A protein surface built mostly from loops poses a mixed chemical problem: a binder must cover scattered nonpolar groups while finding partners for the charges and exposed backbone between them. The site considered here, on a bacterial DUF1499 domain-containing protein, is of this kind, and the binder is a nanobody of 118 residues.

The target sequence is: MVSSGSGAGVEGLGATENKLAPCPNSPNCVSTQSEAKRHAMEPLPYLQTREASKERILSILKGMRRMEIVTLTESTIHVKFRTALWKFVDDVEFLFDDRTRAVHFRSASRVGYYDFGLNRRRMKEISEKYLEAVEN

The starting nanobody is: QVQLVESGGGLVQPGGSLRLSCAASGFTLKDYIVNWYRQVPGQGLEWVTSIFENGKAFYADSVKGRFTVSRDNPKSTVSLQMNSLKPEDTGVYYCMALRLGILPTEHWGQGTQVTVSS

This is the structural model for those sequences.
Amino acid sequence: MVSSGSGAGVEGLGATENKLAPCPNSPNCVSTQSEAKRHAMEPLPYLQTREASKERILSILKGMRRMEIVTLTESTIHVKFRTALWKFVDDVEFLFDDRTRAVHFRSASRVGYYDFGLNRRRMKEISEKYLEAVEN
Amino acid sequence: QVQLVESGGGLVQPGGSLRLSCAASGFTLKDYIVNWYRQVPGQGLEWVTSIFENGKAFYADSVKGRFTVSRDNPKSTVSLQMNSLKPEDTGVYYCMALRLGILPTEHWGQGTQVTVSS
């Protein structure tokens, strides 16, 4: 939404809450911030600190094929994955919320409609590996 | 009615100990991560410790070795044992219960005052 007035032009660019973009009306997106069953996934807990949590996510991602880092900030990670055969690109974004000590994420294909469960399967694998750190 | 209530705060001299309690009513804590925060004068809210459903705990560096968090799921309580207290531990201590499922739920306590003063 475009804000009116002289200071309002930056509201949609991250001057507001730390939130991931909503999923489109297609099945090739999953998000921890969606209430729709077809998109919804569970967020992850922090480890000791935001940095420790972020480092573990990065370590898992760096072990995955066809992954490229797009941006890193103190509170976000954005990576992309390319498919081997079709040049399709999936964006995976993480948002680290200090208030709740929760890691939110969104995984979505840039094009197409059906992903045959790929985005959900990828994030399930990442989540399972991450959660090994909070197992005894 | 869903509620978290902290207790056990008070005035203590440096080097002393306190045991805080966080009790749930209207729900059970077994499926919740419980976080402790404190609000120290002149600063914002600071994370202190977290205890997971399975009992695994993490601590802020500033309290590691001095504080111990534990849970008693049958009694729906979490306790924070605070030893070797320092003036910088002074603040209002809040517990927060967090369930991270598809629709995350959080419940906050009202806070209990801890004052460490000579």

Every structure and every effect described here comes from comparing computer predictions, and none is measured. Residues are numbered sequentially along each chain, without an antibody numbering scheme.

At the start, the binder's CDR2 loop lays Phe52 against target Pro45 and Val134, and Phe58 against target Leu47, Gln48 and Val134. CDR3 covers the target stretch from Ala40 to Pro45, and its Glu106 forms a salt bridge with target Arg99. The framework also takes part, through Tyr37, Trp47 and Asp61. Each design is made from, and compared with, the best one so far, called the reference.

If the starting binder is mutated by Phe58Leu, it is predicted to bind far less strongly. The aromatic ring spans target Leu47, Gln48 and Val134, whereas with leucine the binder cannot be placed reliably. In this setting, the smaller side chain may be unable to bridge the two target segments.

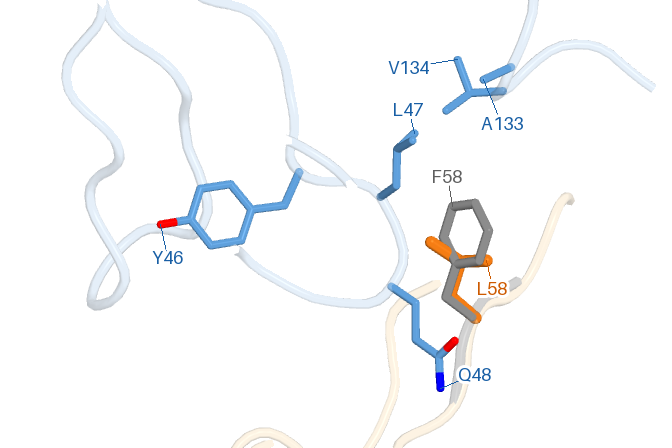
Phe58Leu is overlaid on the earlier pose, with the old side chain gray, the new one orange, and target residues including Leu47, Gln48 and Val134 blue. These views use one predicted model apiece and draw its polar contacts as dashes; the text goes by what most predictions agree on, which may be fewer bonds.

The expectation for Asn54Arg, Lys56Ser and Leu98Ile together is that they weaken binding greatly. In the reference, binder Asn54 hydrogen bonds to the backbone of target Val134, Lys56 rests on target Val134 and Asn136, and Leu98 grazes target Thr100. The mutant gives no dependable complex, so the blame cannot be divided.

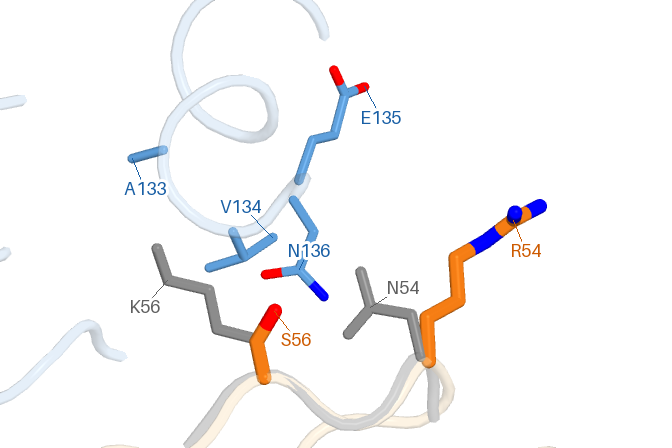
Lys56Ser and Asn54Arg are overlaid on the earlier pose beside target Ala133 to Asn136.

For Asn54Arg, Gly101Arg and Leu103Ser, the predicted consequence for complex formation is a large gain. Binder residue 54 exchanges its hydrogen bond to target Val134 for one from its own backbone to target Asn136. In CDR3, the new arginine only brushes target Glu42, and Ser103 gives up leucine's contact with target Glu35. Binder Leu98 settles onto target Thr100, while Ile102 leaves target Met41 and Glu42. These contacts do not single out a cause, and all three mutations pass into the new reference.

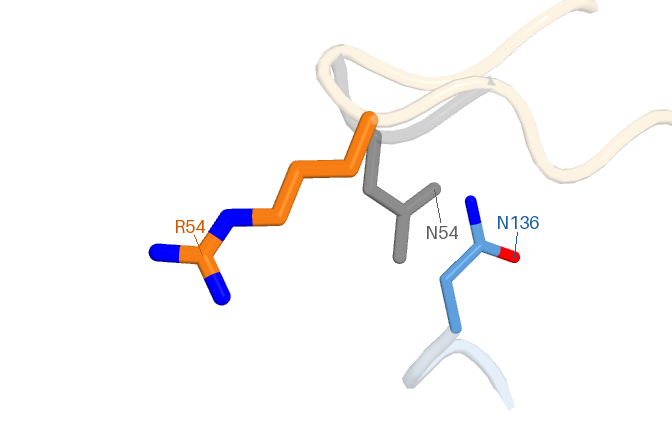
Asn54Arg is shown beside target Asn136, with the old binder overlaid on the new pose.

Computationally, the binder carrying Lys56Ser binds unfavorably compared with this reference. The lysine lies along target Val134 and hydrogen bonds to the backbone of target Ala133, while its own backbone bonds to target Asn136. Serine merely rests against target Glu135, probably because it lacks the reach to replace lysine in this arrangement.

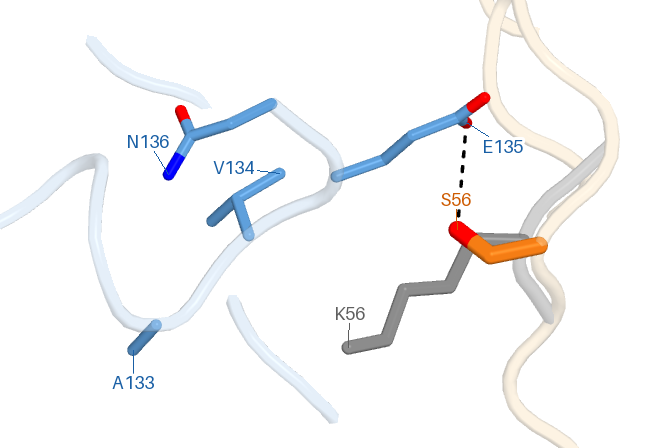
Lys56Ser is shown with target Ala133, Val134, Glu135 and Asn136.

The complex bearing Lys56Arg and Leu98Trp is predicted to be much looser than the reference. Both mutations enlarge a side chain already in contact, the first with target Val134 and the second with target Thr100. Crowding is plausible, but there is no trustworthy model of the complex to confirm it.

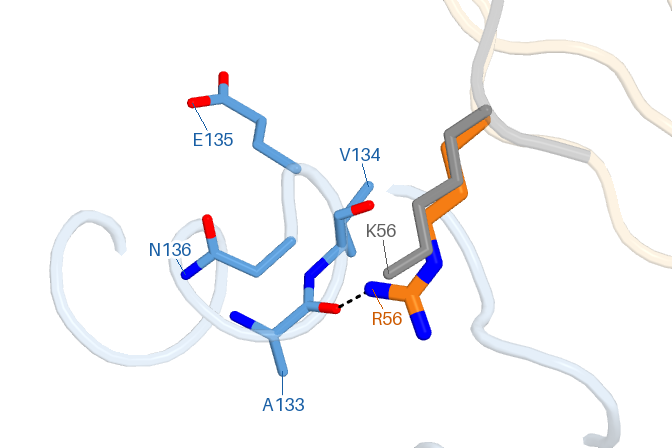
Lys56Arg appears next to the target segment from Ala133 to Asn136.

If the reference is mutated by Phe58Arg, it is expected to bind far less strongly. A flexible, charged group replaces the ring that covers target Leu47, Gln48 and Val134, and no convincing binding mode remains. This largely nonpolar patch presumably offers little to repay stripping water from a charge.

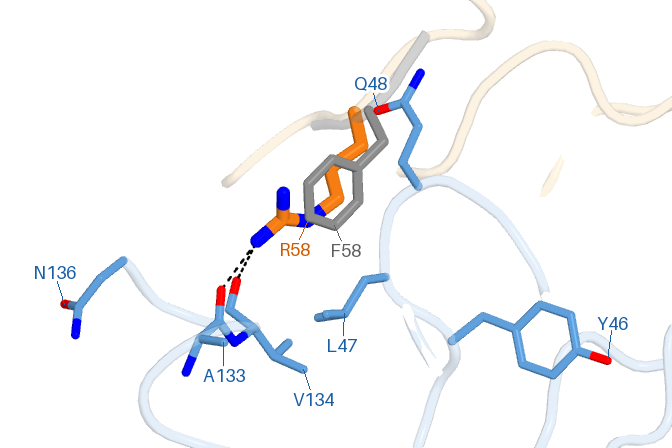
Phe58Arg is shown among target residues including Leu47, Gln48 and Val134.

The prediction for Lys56Ser combined with Phe58Leu is that it strengthens binding. Binder Ser56 now lies against target Glu135 and Asn136 and hydrogen bonds to the latter's backbone through both its side chain and its main chain. Binder Phe52 also reaches target Asn136. In exchange, Leu58 only skims the target, binder Ile33 and Tyr37 lose their contacts with target Pro45 and Arg101, and binder Asp61 no longer bonds to target Gln48.

Lys56Ser alone is a loss against this same reference, so its value depends on position 58. A smaller residue there may let CDR2 sit close enough for the short serine to reach the target backbone. The pair is carried forward.

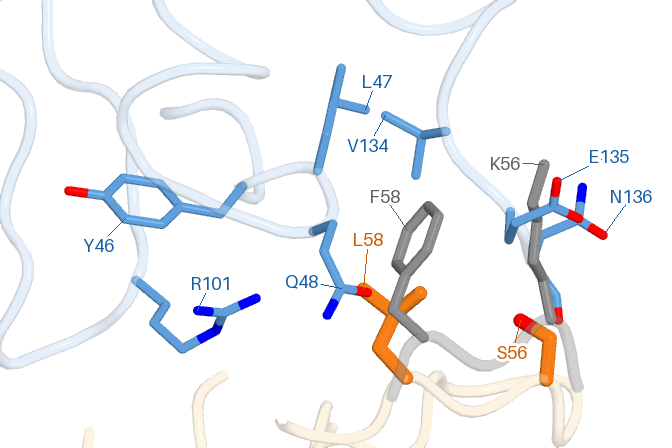
Lys56Ser and Phe58Leu are shown with target Tyr46 to Gln48, Arg101 and Val134 to Asn136.

For binder Tyr59Trp and Arg101Phe, the computed consequence is a large loss. In the reference, Tyr59 bonds to target Gln48 through its backbone, and binder Arg101 hardly meets target Glu42. The mutant has no reliable placement, and these modest contacts do not explain why.

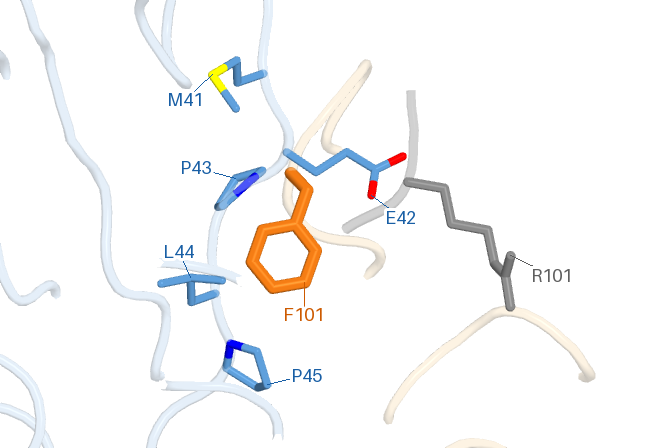
Binder Arg101Phe is overlaid on the earlier pose near target Met41 to Pro45.

Computationally, the design carrying Arg54Phe, Tyr59Lys and Leu100Met binds very unfavorably compared with the reference. Phe54 finds no lasting partner, and Lys59 keeps the backbone bond to target Gln48. Met100 retains leucine's contacts with target Pro43 and Pro45 and adds target Leu44 and Ala102, and binder Leu58 and Ile102 gain contacts too. However, target Asn136 loses both its contact with binder Phe52 and its hydrogen bond from the Ser56 side chain, which may outweigh the added packing.

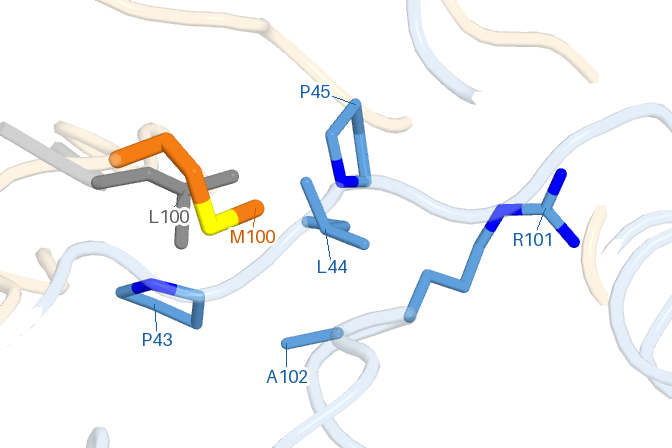
Leu100Met is shown with target Pro43, Leu44, Pro45, Arg101 and Ala102.

The complex bearing Ser56Thr, Leu58Ile and Met96Asn is modelled as much looser than the reference. Threonine and isoleucine both branch next to the backbone, which could hinder the approach of CDR2 to target Asn136. Asparagine puts a short polar group where methionine rests on target Thr100. Without a credible structure, these possibilities cannot be separated.

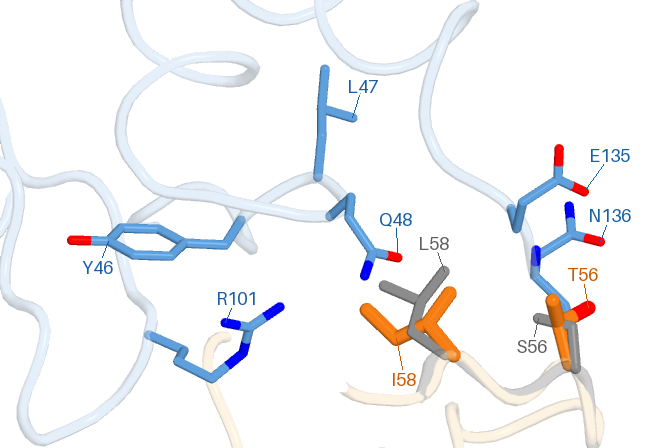
Leu58Ile and Ser56Thr are overlaid on the earlier pose near target Leu47, Gln48, Glu135 and Asn136.

If the binder is mutated by Ser56Lys, Arg101Asn and Glu106Tyr, it is predicted to bind less strongly. The restored lysine bonds to the backbone of target Ala133 and Val134 instead of Asn136, and binder Asn101 stays peripheral. Tyr106 touches target Thr100 but reduces the salt bridge with target Arg99 to a hydrogen bond. Binder Phe52 and Leu98 also part from target Asn136 and Thr100, respectively. Either the altered CDR2 contacts or the missing charge pair could account for the loss.

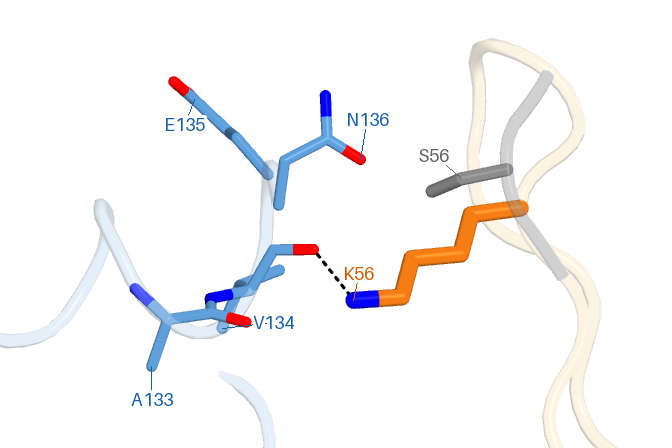
Ser56Lys is shown alongside target Ala133 to Asn136.

The expectation for Leu98Ile alone is that it strengthens binding. Both isomers sit against target Thr100, and the only added contact is between binder Ile102 and target Ala40. Branching next to the backbone restricts a residue's conformations, so isoleucine may hold CDR3 in a more suitable shape. This design becomes the reference, although the same mutation belongs to an earlier unfavorable trio.

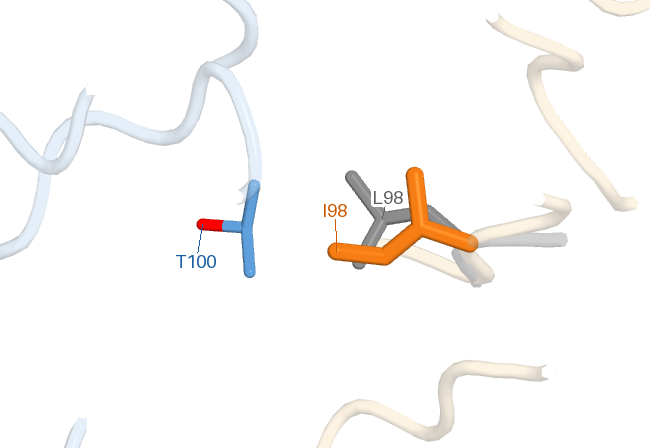
Leu98Ile is shown beside target Thr100.

For Tyr59Arg, the predicted consequence is no appreciable difference. Either residue hydrogen bonds to target Gln48 through its backbone, which probably explains why so different a side chain is tolerated. The reference keeps tyrosine.

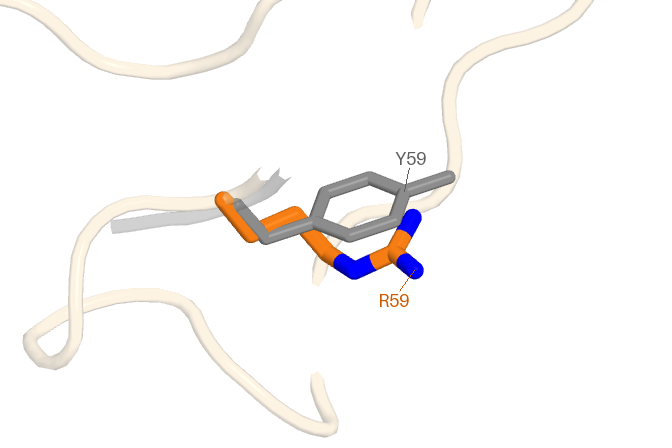
Tyr59Arg is shown with no target residue near enough to be drawn.

Computationally, the binder carrying Leu58Phe and Tyr59His binds unfavorably compared with the reference. His59 preserves the backbone bond, the returning ring covers target Leu47 and Gln48, and binder Asp61 regains its bond to that glutamine. Yet binder Phe52 and Ser56 stop packing against target Asn136, and the serine side chain loses its hydrogen bond there. CDR2 seems unable to engage both patches fully at once.

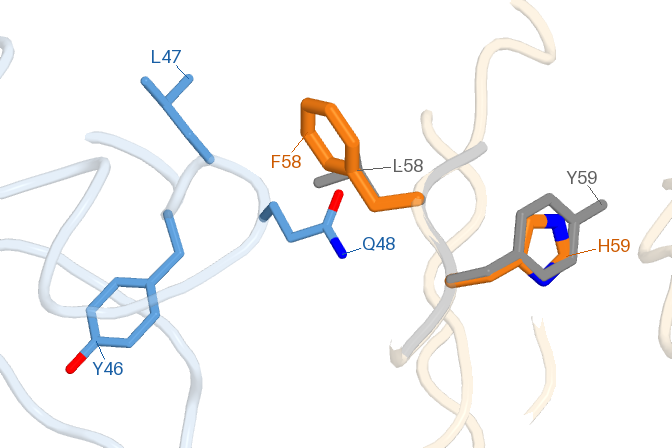
Leu58Phe and Tyr59His are shown with target Tyr46 to Gln48, the old binder overlaid on the new pose.

The complex bearing Leu58Tyr is expected to be much looser than the reference. Tyrosine presses on target Leu47 and Gln48, which leucine only skims, but the binder shifts and the same contacts with target Asn136 disappear. As a single mutation, this supports the inference that a ring at position 58 conflicts with the arrangement Ser56 needs.

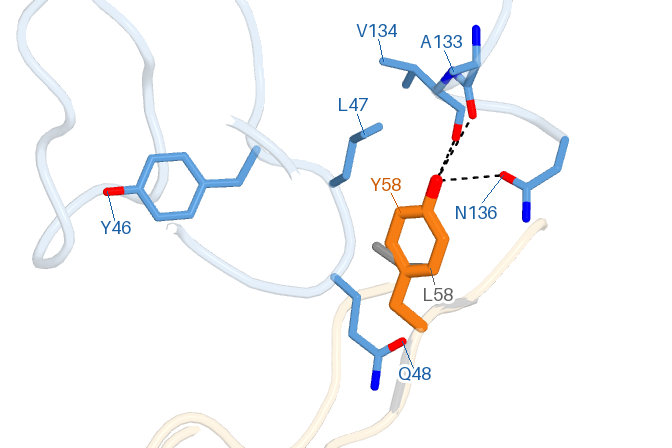
Leu58Tyr is shown near target Leu47, Gln48, Val134 and Asn136, the old binder overlaid on the new pose.

If the binder is mutated by Leu100Val, it is predicted to bind far less strongly. Leucine lies across the rings of target Pro43 and Pro45, and with valine no well-defined complex emerges. Valine is also nonpolar but is a carbon shorter, which suggests that reach matters here.

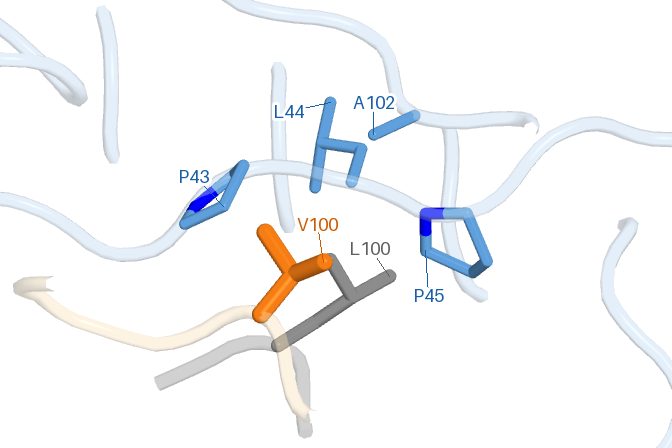
Leu100Val is overlaid on the earlier pose beside target Pro43 to Pro45 and Ala102.

The prediction for Arg54Tyr with Ser103Tyr is that binding stays about the same. Tyr54 gives up arginine's contact with target Asn136. Tyr103 lies against target Glu35, which serine scarcely reaches, and bonds to the backbone of target Glu35 and Lys37. The two effects may cancel, or both may be small, and neither mutation is kept.

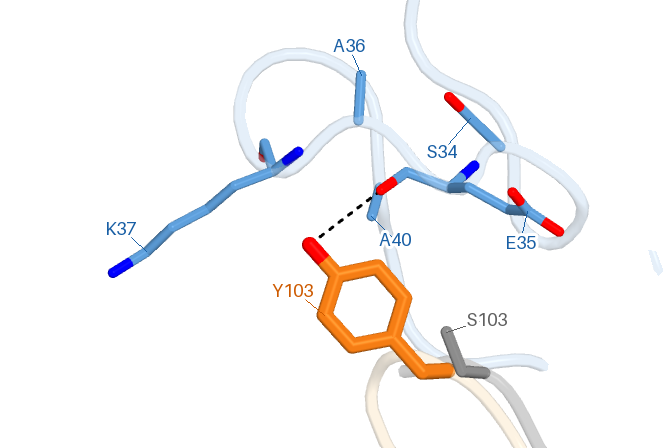
Ser103Tyr is shown with target Ser34 to Lys37 and Ala40.

For Leu58Asp, the computed consequence is a large loss. Aspartate contacts target Gln48, but the binder moves. Although binder Leu100 gains target Leu44, Ser56 loses its packing and side-chain hydrogen bond with target Asn136. A carboxylate is costly to remove from water and probably suits this partly nonpolar spot poorly.

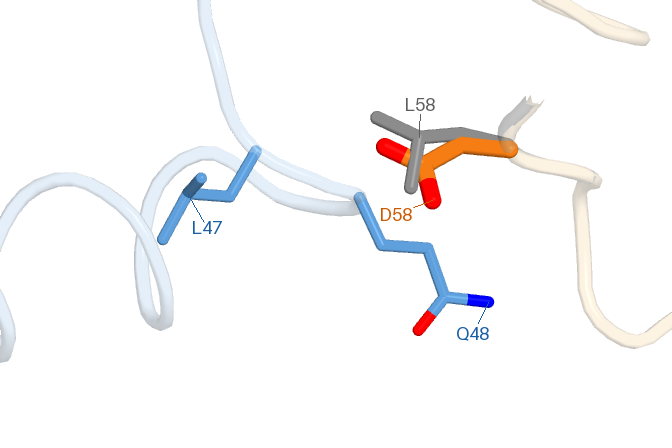
Leu58Asp is shown with target Leu47 and Gln48, the old binder overlaid on the new pose.

The best design overall carries Asn54Arg, Lys56Ser, Phe58Leu, Leu98Ile, Gly101Arg and Leu103Ser. Its interface is modelled with confidence, and it is predicted to bind far more strongly than the starting nanobody.

Its sequence is: QVQLVESGGGLVQPGGSLRLSCAASGFTLKDYIVNWYRQVPGQGLEWVTSIFERGSALYADSVKGRFTVSRDNPKSTVSLQMNSLKPEDTGVYYCMAIRLRISPTEHWGQGTQVTVSS

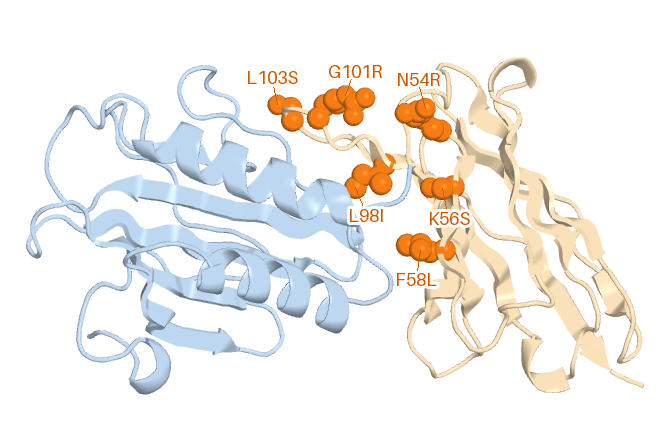
The whole final complex is shown with the target pale blue, the binder pale orange, and the side chains that differ from the start as orange spheres.

The predictions favor a binder whose CDR2 holds the end of the target chain shown, from Val134 to Asn136. That means an aromatic Phe52, a small hydrogen-bonding Ser56 and, paired with that serine, leucine at position 58. In CDR3 they favor a nonpolar side chain with leucine's reach at position 100, over target Pro43 and Pro45, and isoleucine at 98, which joins Met96 on target Thr100. The best design also keeps acidic Glu106 and Tyr37 at target Arg99, and Trp47 and Ser50 at target Arg101, although none of these is tested alone.

Binder position 59 works through its backbone and accepts arginine as well as tyrosine, and positions 54 and 103 tolerate a joint change to tyrosine. The predictions disfavor a charge at 58, a ring there once Ser56 is present, shortening Leu100 to valine, and extra packing gained at the cost of the bond between binder Ser56 and target Asn136.